Q: Which surface does this minibinder cover on its target, a glyoxalase-like domain-containing protein from Actinomycetota?

The target sequence: MSDSIRLASVTLDCPDTKLMATFYAEITGGTITNLDDHWATVICRTGRMDFQRVVGYTPPIWPDPTSSIQLHLEFYVEDRAVAELRVLKAGASKYEFQPNSEQCYVYADPAGHPFCLTTWVDMRPQTSGPAA

The starting binder: NEYDVDSVEVDGETIPLPPSFDKNYSSDIETDKYLIAIVLRNGKLRVLALNKKTRELKEFTFKKKQ

Here is the predicted structure of the unmutated complex.
């Protein structure tokens, strides 16, 4: 029996679990499998996301030359224009600052977390499921 | 409607807006040239128009009238 450590989920702090789970389910085609006022879960073809409500939530600030964001999500897409429409419709905002616009665009999710839509082929997910 | 906008013109094509909006209104419209999303969030009405051929995205934003 293998006792390997496996990356199971990413958990994002947020002020509103329903808003966050709805956003990420919509952009990934995933399913909300748990939802209450303090916690929510989205399962998608390539992974799991969890959302934890934080009282007194303060969104990250990016870009900020005095502080790094530490962590952000990268979503691989085949067509950035269609994907951009999808994330903006779902409630994302696009940053004016785009430091790697040849490969990706950066957006804020509803809680203010930066995330990227990328066409960089090295980041293509290695799953057995077909794309929807 | 609450945004005092009856329609949006995108490169000569008129996109009608509804006479009123629910709090979380969202709709999709496909024309010959565009994929269009109409979205109301946090009191801000957005119309997003993707030109299917050029791949350019246009955004129109309106605030609720006083």
């Amino acid at each position: 029996m293998s006792d390997s450590i496996r990356l199971a989920s990413v958990t994002l702090d947020c002020p509103d679990t329903k808003l966050m789970a709805t956003f990420y389910a919509e952009i990934t085609g995933g399913t909300i499998t748990n939802l209450d006022d303090h916690w929510a879960t989205v399962i998608c073809r390539t992974g799991r996301m969890d959302f934890q409500r934080v009282v007194g939530y303060t969104p990250p600030i990016w870009p900020d030359p005095t502080s790094s964001i530490q962590l952000h999500l990268e979503f691989y897409v085949e067509d950035r224009a269609v994907a951009e429409l999808r994330v903006l419709k779902a409630g994302a905002s696009k940053y004016e600052f785009q430091p790697n616009s040849e490969q990706c665009y950066v957006y804020a999710d509803p809680a203010g977390h930066p995330f990227c839509l990328t066409t960089w082929v090295d980041m293509r997910p290695q799953t057995s499921g077909p794309a929807a | 409607n609450e945004y005092d906008v009856d329609s949006v013109e995108v490169d000569g094509e008129t996109i009608p807006l509804p006479p009123s909006f629910d709090k979380n209104y969202s709709s999709d419209i496909e024309t010959d040239k565009y994929l269009i999303a109409i979205v109301l969030r946090n009191g801000k009405l957005r119309v997003l128009a993707l030109n299917k051929k050029t791949r350019e995205l246009k955004e129109f934003t309106f605030k609720k009238k006083q």

A: It covers one helix and the loops at either end. Binder strands lie against the target's nonpolar Ala81, Val82, Leu85 and Leu88, with the charged Asp79 and Lys89 flanking that patch. All structures and binding effects here come from computation rather than measurement.

Q: The binder's Arg41 hydrogen-bonds to the target backbone at Lys89 and Ala90. Does editing arginine 41 to glutamine gain or lose affinity?

A: Neither; predicted affinity is about the same. Glutamine keeps the bond to Lys89, so the one to Ala90 seems dispensable. The starting design remains the running best, which only an improvement replaces.

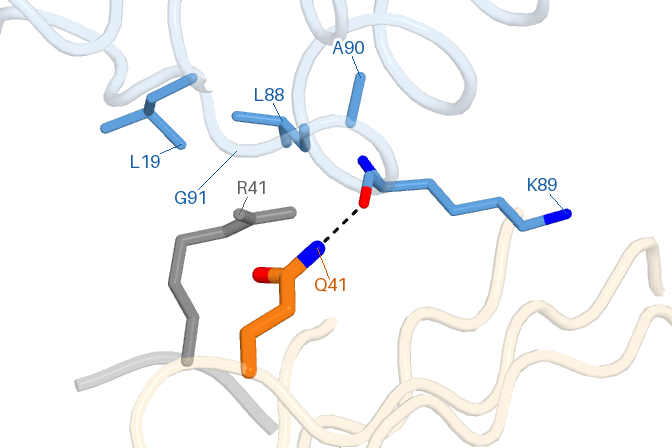
Arginine 41 to glutamine, with the old side chain gray, the new one orange, and target residues including Lys89 and Ala90 blue. Here and below, any dashes link polar atoms that lie close in one sampled model; the text counts only contacts that most of the models share.

Q: Evaluate arginine 41 to leucine, at that same backbone contact: better binder, worse binder, or equivalent?

A: Equivalent, as modelled. Leucine only grazes the target's Ala90 and Gly91, and its side chain cannot hydrogen-bond, which suggests that neither original bond contributes much.

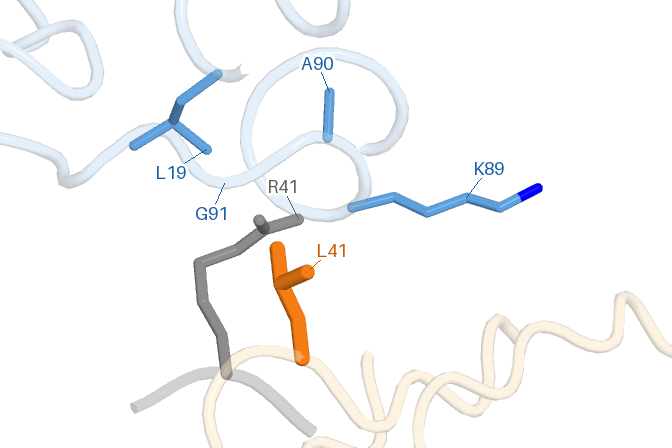
Arginine 41 to leucine, near the target's Lys89, Ala90 and Gly91.

Q: The binder's Leu57 rests against the target's Leu85 and Leu88. How does leucine 57 to tyrosine look for binding?

A: Very poor; predicted binding deteriorates sharply. No reliable bound arrangement emerges, so there are no new contacts to read. A large, rigid ring may fit badly against the helix.

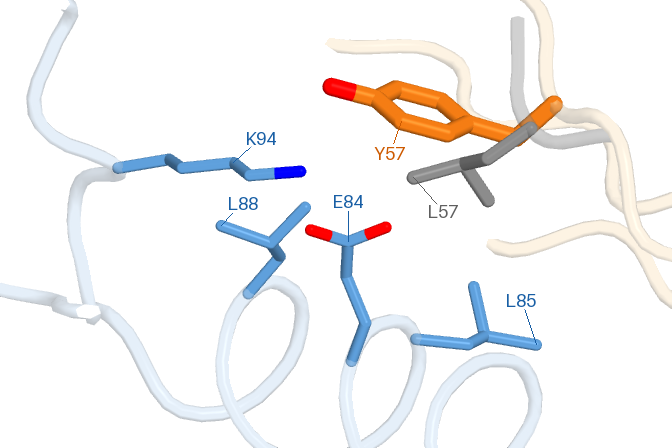
Leucine 57 to tyrosine, overlaid on the earlier design's pose beside the target's Glu84, Leu85 and Leu88.

Q: Facing those same two leucines, does leucine 57 to phenylalanine strengthen or weaken the complex?

A: It is predicted to weaken it, though less than tyrosine does. The binder's placement is again uncertain. Phenylalanine lacks tyrosine's hydroxyl, so the ring itself is probably part of the trouble.

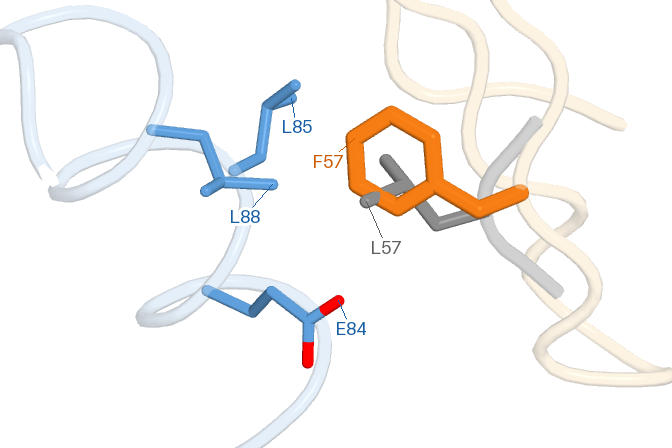
Leucine 57 to phenylalanine, with the target's Glu84, Leu85 and Leu88.

Q: Asp22, in a binder loop, has no lasting contact with the target. Tell me whether the aspartate 22 to glutamate variant gains or loses affinity.

A: Neither; computed affinity is essentially unchanged. Glutamate also makes no steady contact, and a slightly longer side chain of the same charge presumably matters little there.

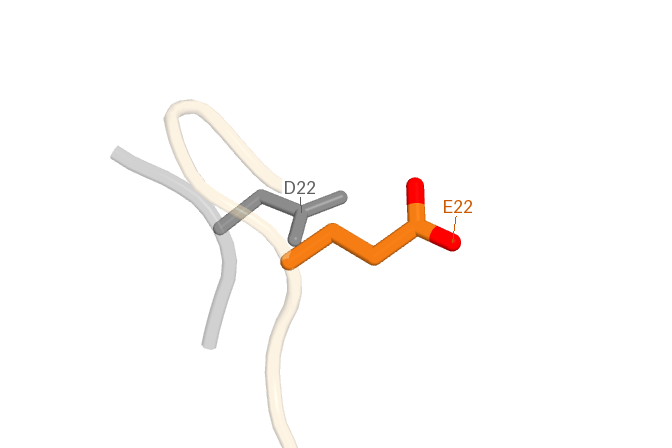
Aspartate 22 to glutamate, with no target residue near enough to draw.

Q: The binder's Leu50 sits against the target's Ala81, Val82 and Leu85. Is leucine 50 to tryptophan better, worse, or equivalent?

A: Far worse in the prediction, with no trustworthy docking position. Both residues are hydrophobic, so the likely problem is tryptophan's bulk where the strand meets the helix.

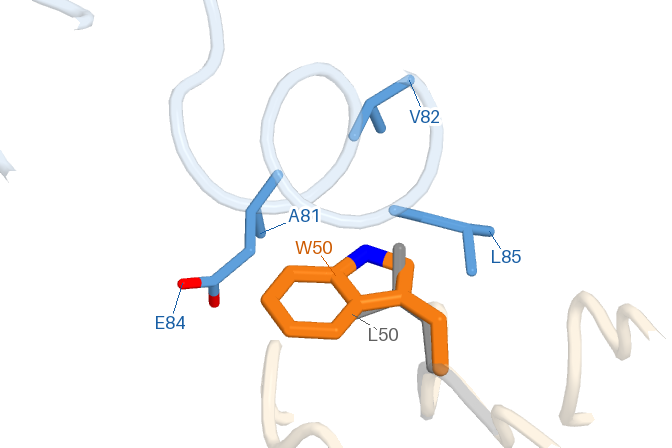
Leucine 50 to tryptophan, overlaid on the earlier design's pose beside the target's Ala81, Val82 and Leu85.

Q: The binder's Arg55 forms a salt bridge with the target's Asp79 and leans on Ala81. How does arginine 55 to glutamate look?

A: Poor; binding is expected to deteriorate. The bound geometry becomes uncertain, but reversing the charge plausibly turns attraction to Asp79 into repulsion.

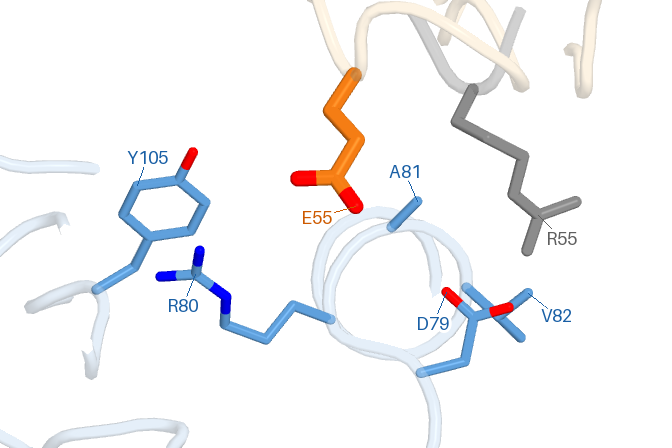
Arginine 55 to glutamate, near the target's Asp79, Arg80 and Ala81.

Q: The binder's Arg46 hydrogen-bonds to the backbone of the target's Leu88. Does arginine 46 to leucine strengthen or weaken the complex?

A: It strengthens the modelled complex, and this variant becomes the running best. Leucine only brushes Leu88, but elsewhere the binder's Ser26 gains a hydrogen bond to the target's Lys89, and its Ala37 now meets the target's Leu85. The benefit may come from the strands settling better against the helix.

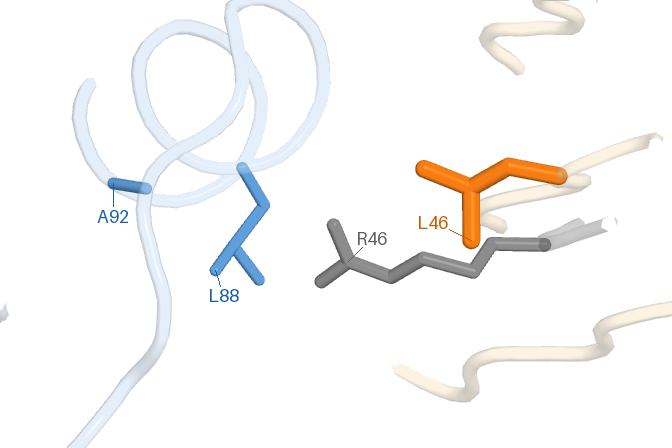
Arginine 46 to leucine, beside the target's Leu88 and Ala92.

Q: With Leu46 carried forward, the binder's Ser27 just grazes the target's Lys89. Does serine 27 to alanine gain or lose affinity?

A: Neither; predicted affinity holds about level. Alanine makes the same faint contact, so the serine hydroxyl appears unnecessary.

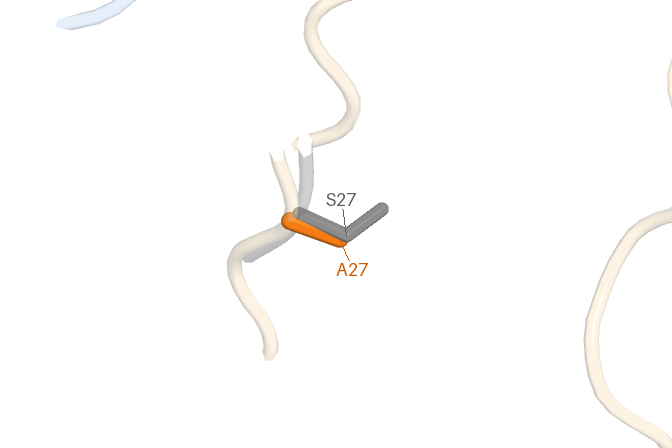
Serine 27 to alanine, with no target residue close enough to show.

Q: In the running best, Leu57 lies against the target's Glu84 and Leu85. Evaluate leucine 57 to lysine: better, worse, or equivalent?

A: A much worse binder by prediction, with no dependable placement. Although lysine could in principle pair with Glu84, putting a charge beside Leu85 and giving up leucine's packing probably costs more.

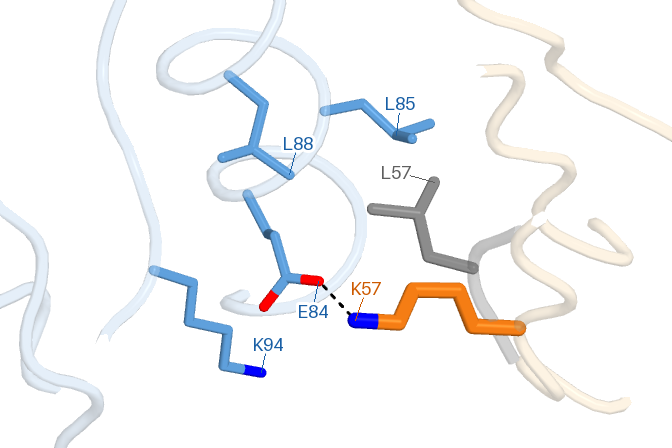
Leucine 57 to lysine, near the target's Glu84, Leu85 and Leu88.

Q: How does leucine 57 to isoleucine look, at that same contact with Glu84 and Leu85?

A: Promising: predicted binding improves, and Ile57 joins Leu46 in the running best. It touches the same two target residues, so the contacts alone don't explain the gain. Isoleucine branches nearer the backbone, which generally suits a strand and may give a snugger fit.

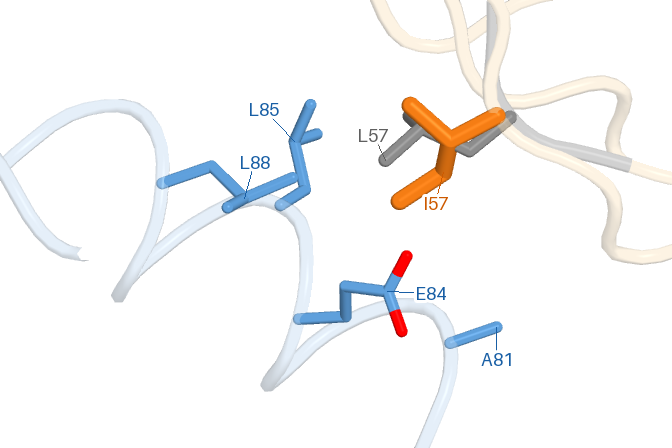
Leucine 57 to isoleucine, with the target's Ala81, Glu84, Leu85 and Leu88.

Q: The binder's Ala37 nestles against the target's Leu85 and Lys89. Does alanine 37 to glycine strengthen or weaken the complex?

A: It does neither, as computed. Glycine scarcely reaches either residue, suggesting that alanine's methyl group adds little despite lying in the interface.

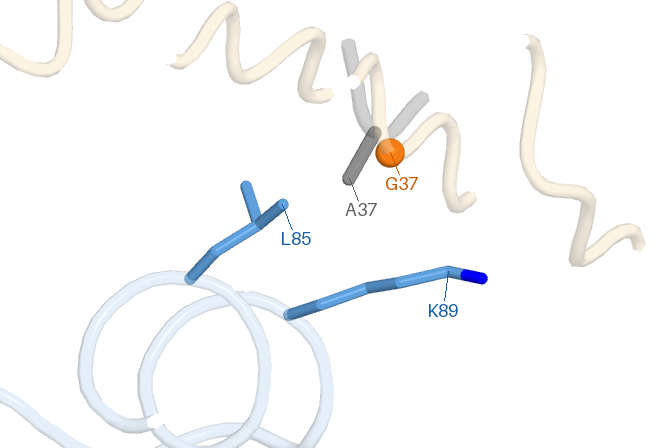
Alanine 37 to glycine, opposite the target's Leu85 and Lys89.

Q: The binder's Arg55 still pairs with the target's Asp79 and touches Ala81. Does arginine 55 to leucine gain or lose affinity?

A: It loses predicted affinity. Leucine keeps the Ala81 contact but cannot form the salt bridge. With both a neutral and an acidic replacement falling short, the positive charge looks valuable.

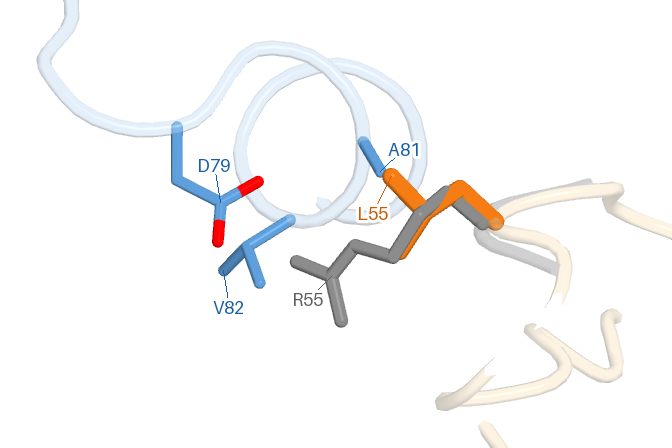
Arginine 55 to leucine, near the target's Asp79, Ala81 and Val82.

Q: Back at the binder's Ser27 and its light touch on the target's Lys89, is serine 27 to histidine better, worse, or equivalent?

A: Equivalent, by prediction. Histidine finds no stable partner on the target. The binder's Ile57 picks up a contact with the target's Leu88, apparently too little to shift the outcome.

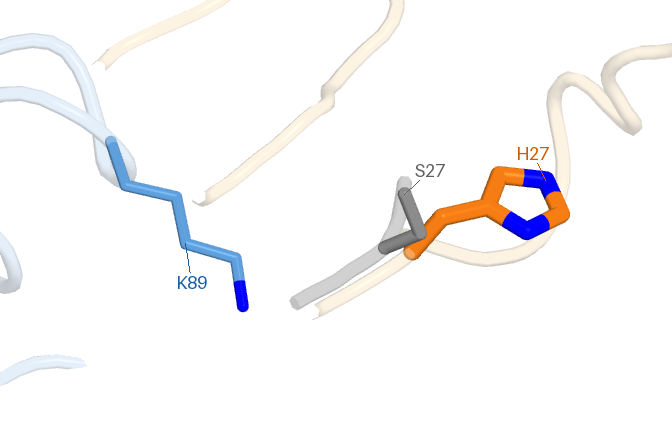
Serine 27 to histidine, with the target's Lys89.

Q: Leu40, on the binder's fourth strand, makes no consistent target contact. How does leucine 40 to valine look for binding?

A: Promising: computed binding improves, so the running best now carries Val40, Leu46 and Ile57. Valine has no consistent target contact either, and the neighboring Arg41 loses its contact with the target's Gly91, so the contacts don't account for the gain. Valine's preference for strands might steady the binder's fold.

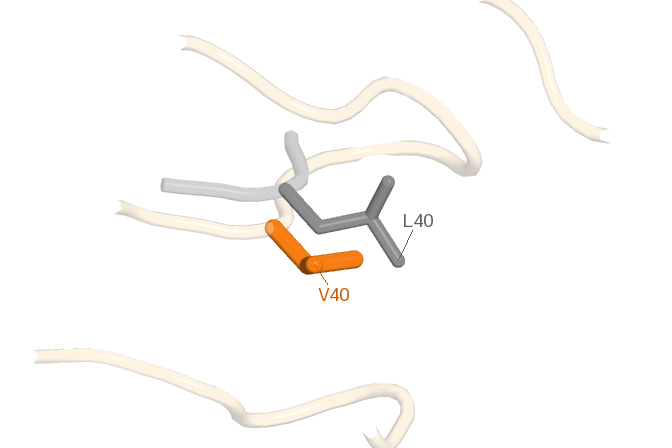
Leucine 40 to valine, with no target residue within drawing range.

Q: The binder's Ile57 now covers the target's Glu84, Leu85 and Leu88. Does isoleucine 57 to histidine strengthen or weaken the complex?

A: It greatly weakens the predicted complex. Histidine hydrogen-bonds to Glu84 but gives up the packing, and the binder's Ser27 loses a backbone hydrogen bond that it makes to the target's Lys89 in the running best. A polar contact seems a poor substitute for a branched, nonpolar side chain here.

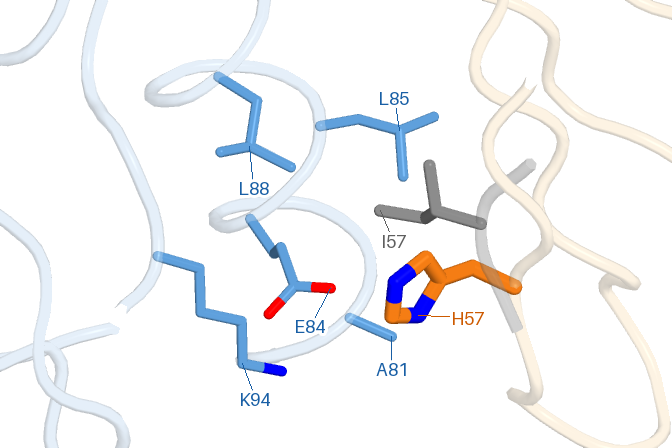
Isoleucine 57 to histidine, beside the target's Glu84, Leu85 and Leu88.

Q: The binder's Val39 presses against the target's Lys89. Tell me whether valine 39 to isoleucine gains or loses affinity.

A: It loses affinity in the model. Isoleucine still meets Lys89, but the backbone hydrogen bond from the binder's Ser27 to that lysine disappears. The extra carbon may crowd the lysine out of its preferred position.

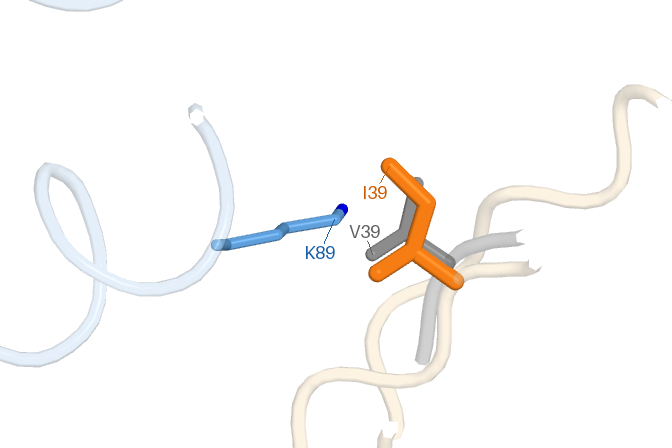
Valine 39 to isoleucine, next to the target's Lys89.

Q: Given that backbone bond between the binder's Ser27 and the target's Lys89, evaluate serine 27 to aspartate: better, worse, or equivalent?

A: Equivalent in predicted binding. Aspartate only skims Lys89, with no salt bridge despite the opposite charges. The backbone bond goes too, so its loss alone probably doesn't explain the setbacks with His57 and Ile39.

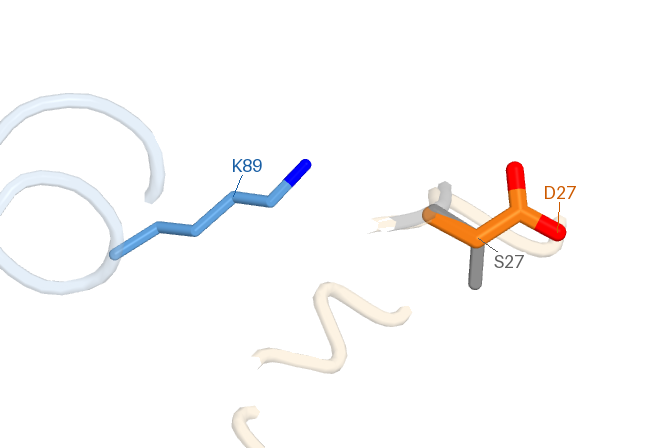
Serine 27 to aspartate, near the target's Lys89.

Q: How does serine 27 to threonine look, starting from the same backbone bond?

A: Unremarkable, with modelled binding about unchanged. Threonine preserves the bond to the target's Lys89. Alongside alanine, histidine and aspartate, it suggests that the side chain here matters little.

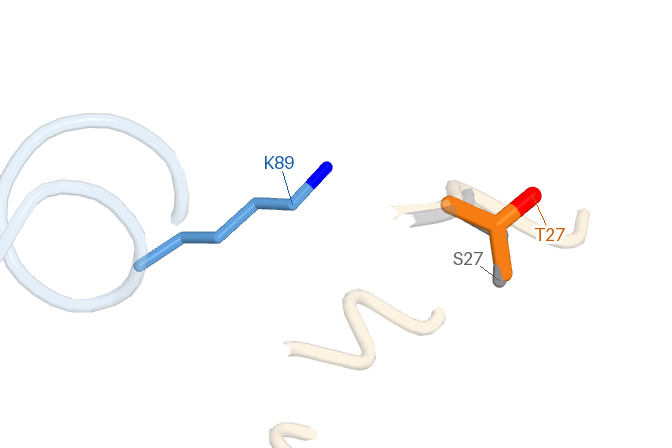
Serine 27 to threonine, beside the target's Lys89.

Q: Which design comes out best overall?

A: The one combining arginine 46 to leucine, leucine 57 to isoleucine and leucine 40 to valine. It is predicted to bind far better than the start, and its interface is modelled with confidence.

Its sequence: NEYDVDSVEVDGETIPLPPSFDKNYSSDIETDKYLIAIVVRNGKLLVLALNKKTREIKEFTFKKKQ

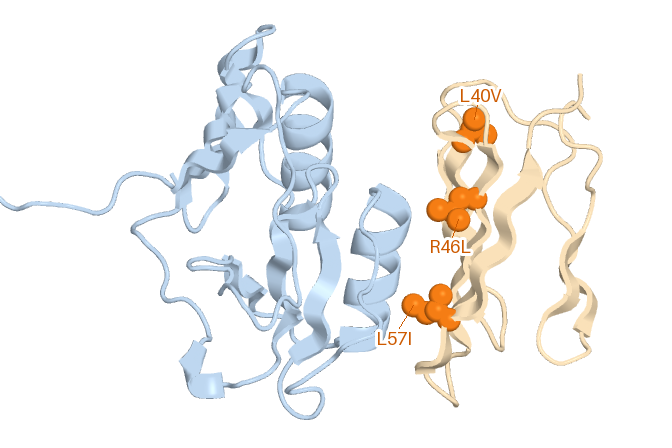
The whole final complex, with the target pale blue, the binder pale orange, and side chains that differ from the start as orange spheres.

Q: What does this target want from a binder?

A: The predictions favor medium-sized aliphatic side chains along the helix. The binder's Leu48, Leu50 and Ile57 together cover the target's Ala81, Val82, Leu85 and Leu88, although no variant tests Leu48. They also favor a positive residue at binder position 55, facing the target's Asp79. At the other end, the target's Lys89 is held by hydrogen bonds from the binder's Ser26 and Ser27, a salt bridge from Asp28, and packing from Ala37 and Val39; Ser26 and Asp28 are likewise untested.

Outside the main contacts, the predictions prefer leucine at binder position 46 and valine at 40, probably for indirect reasons, and they tolerate the edits tried at 22, 27, 37 and 41. They argue against rings or lysine at 57, tryptophan at 50, extra bulk at 39, and removing the positive charge at 55.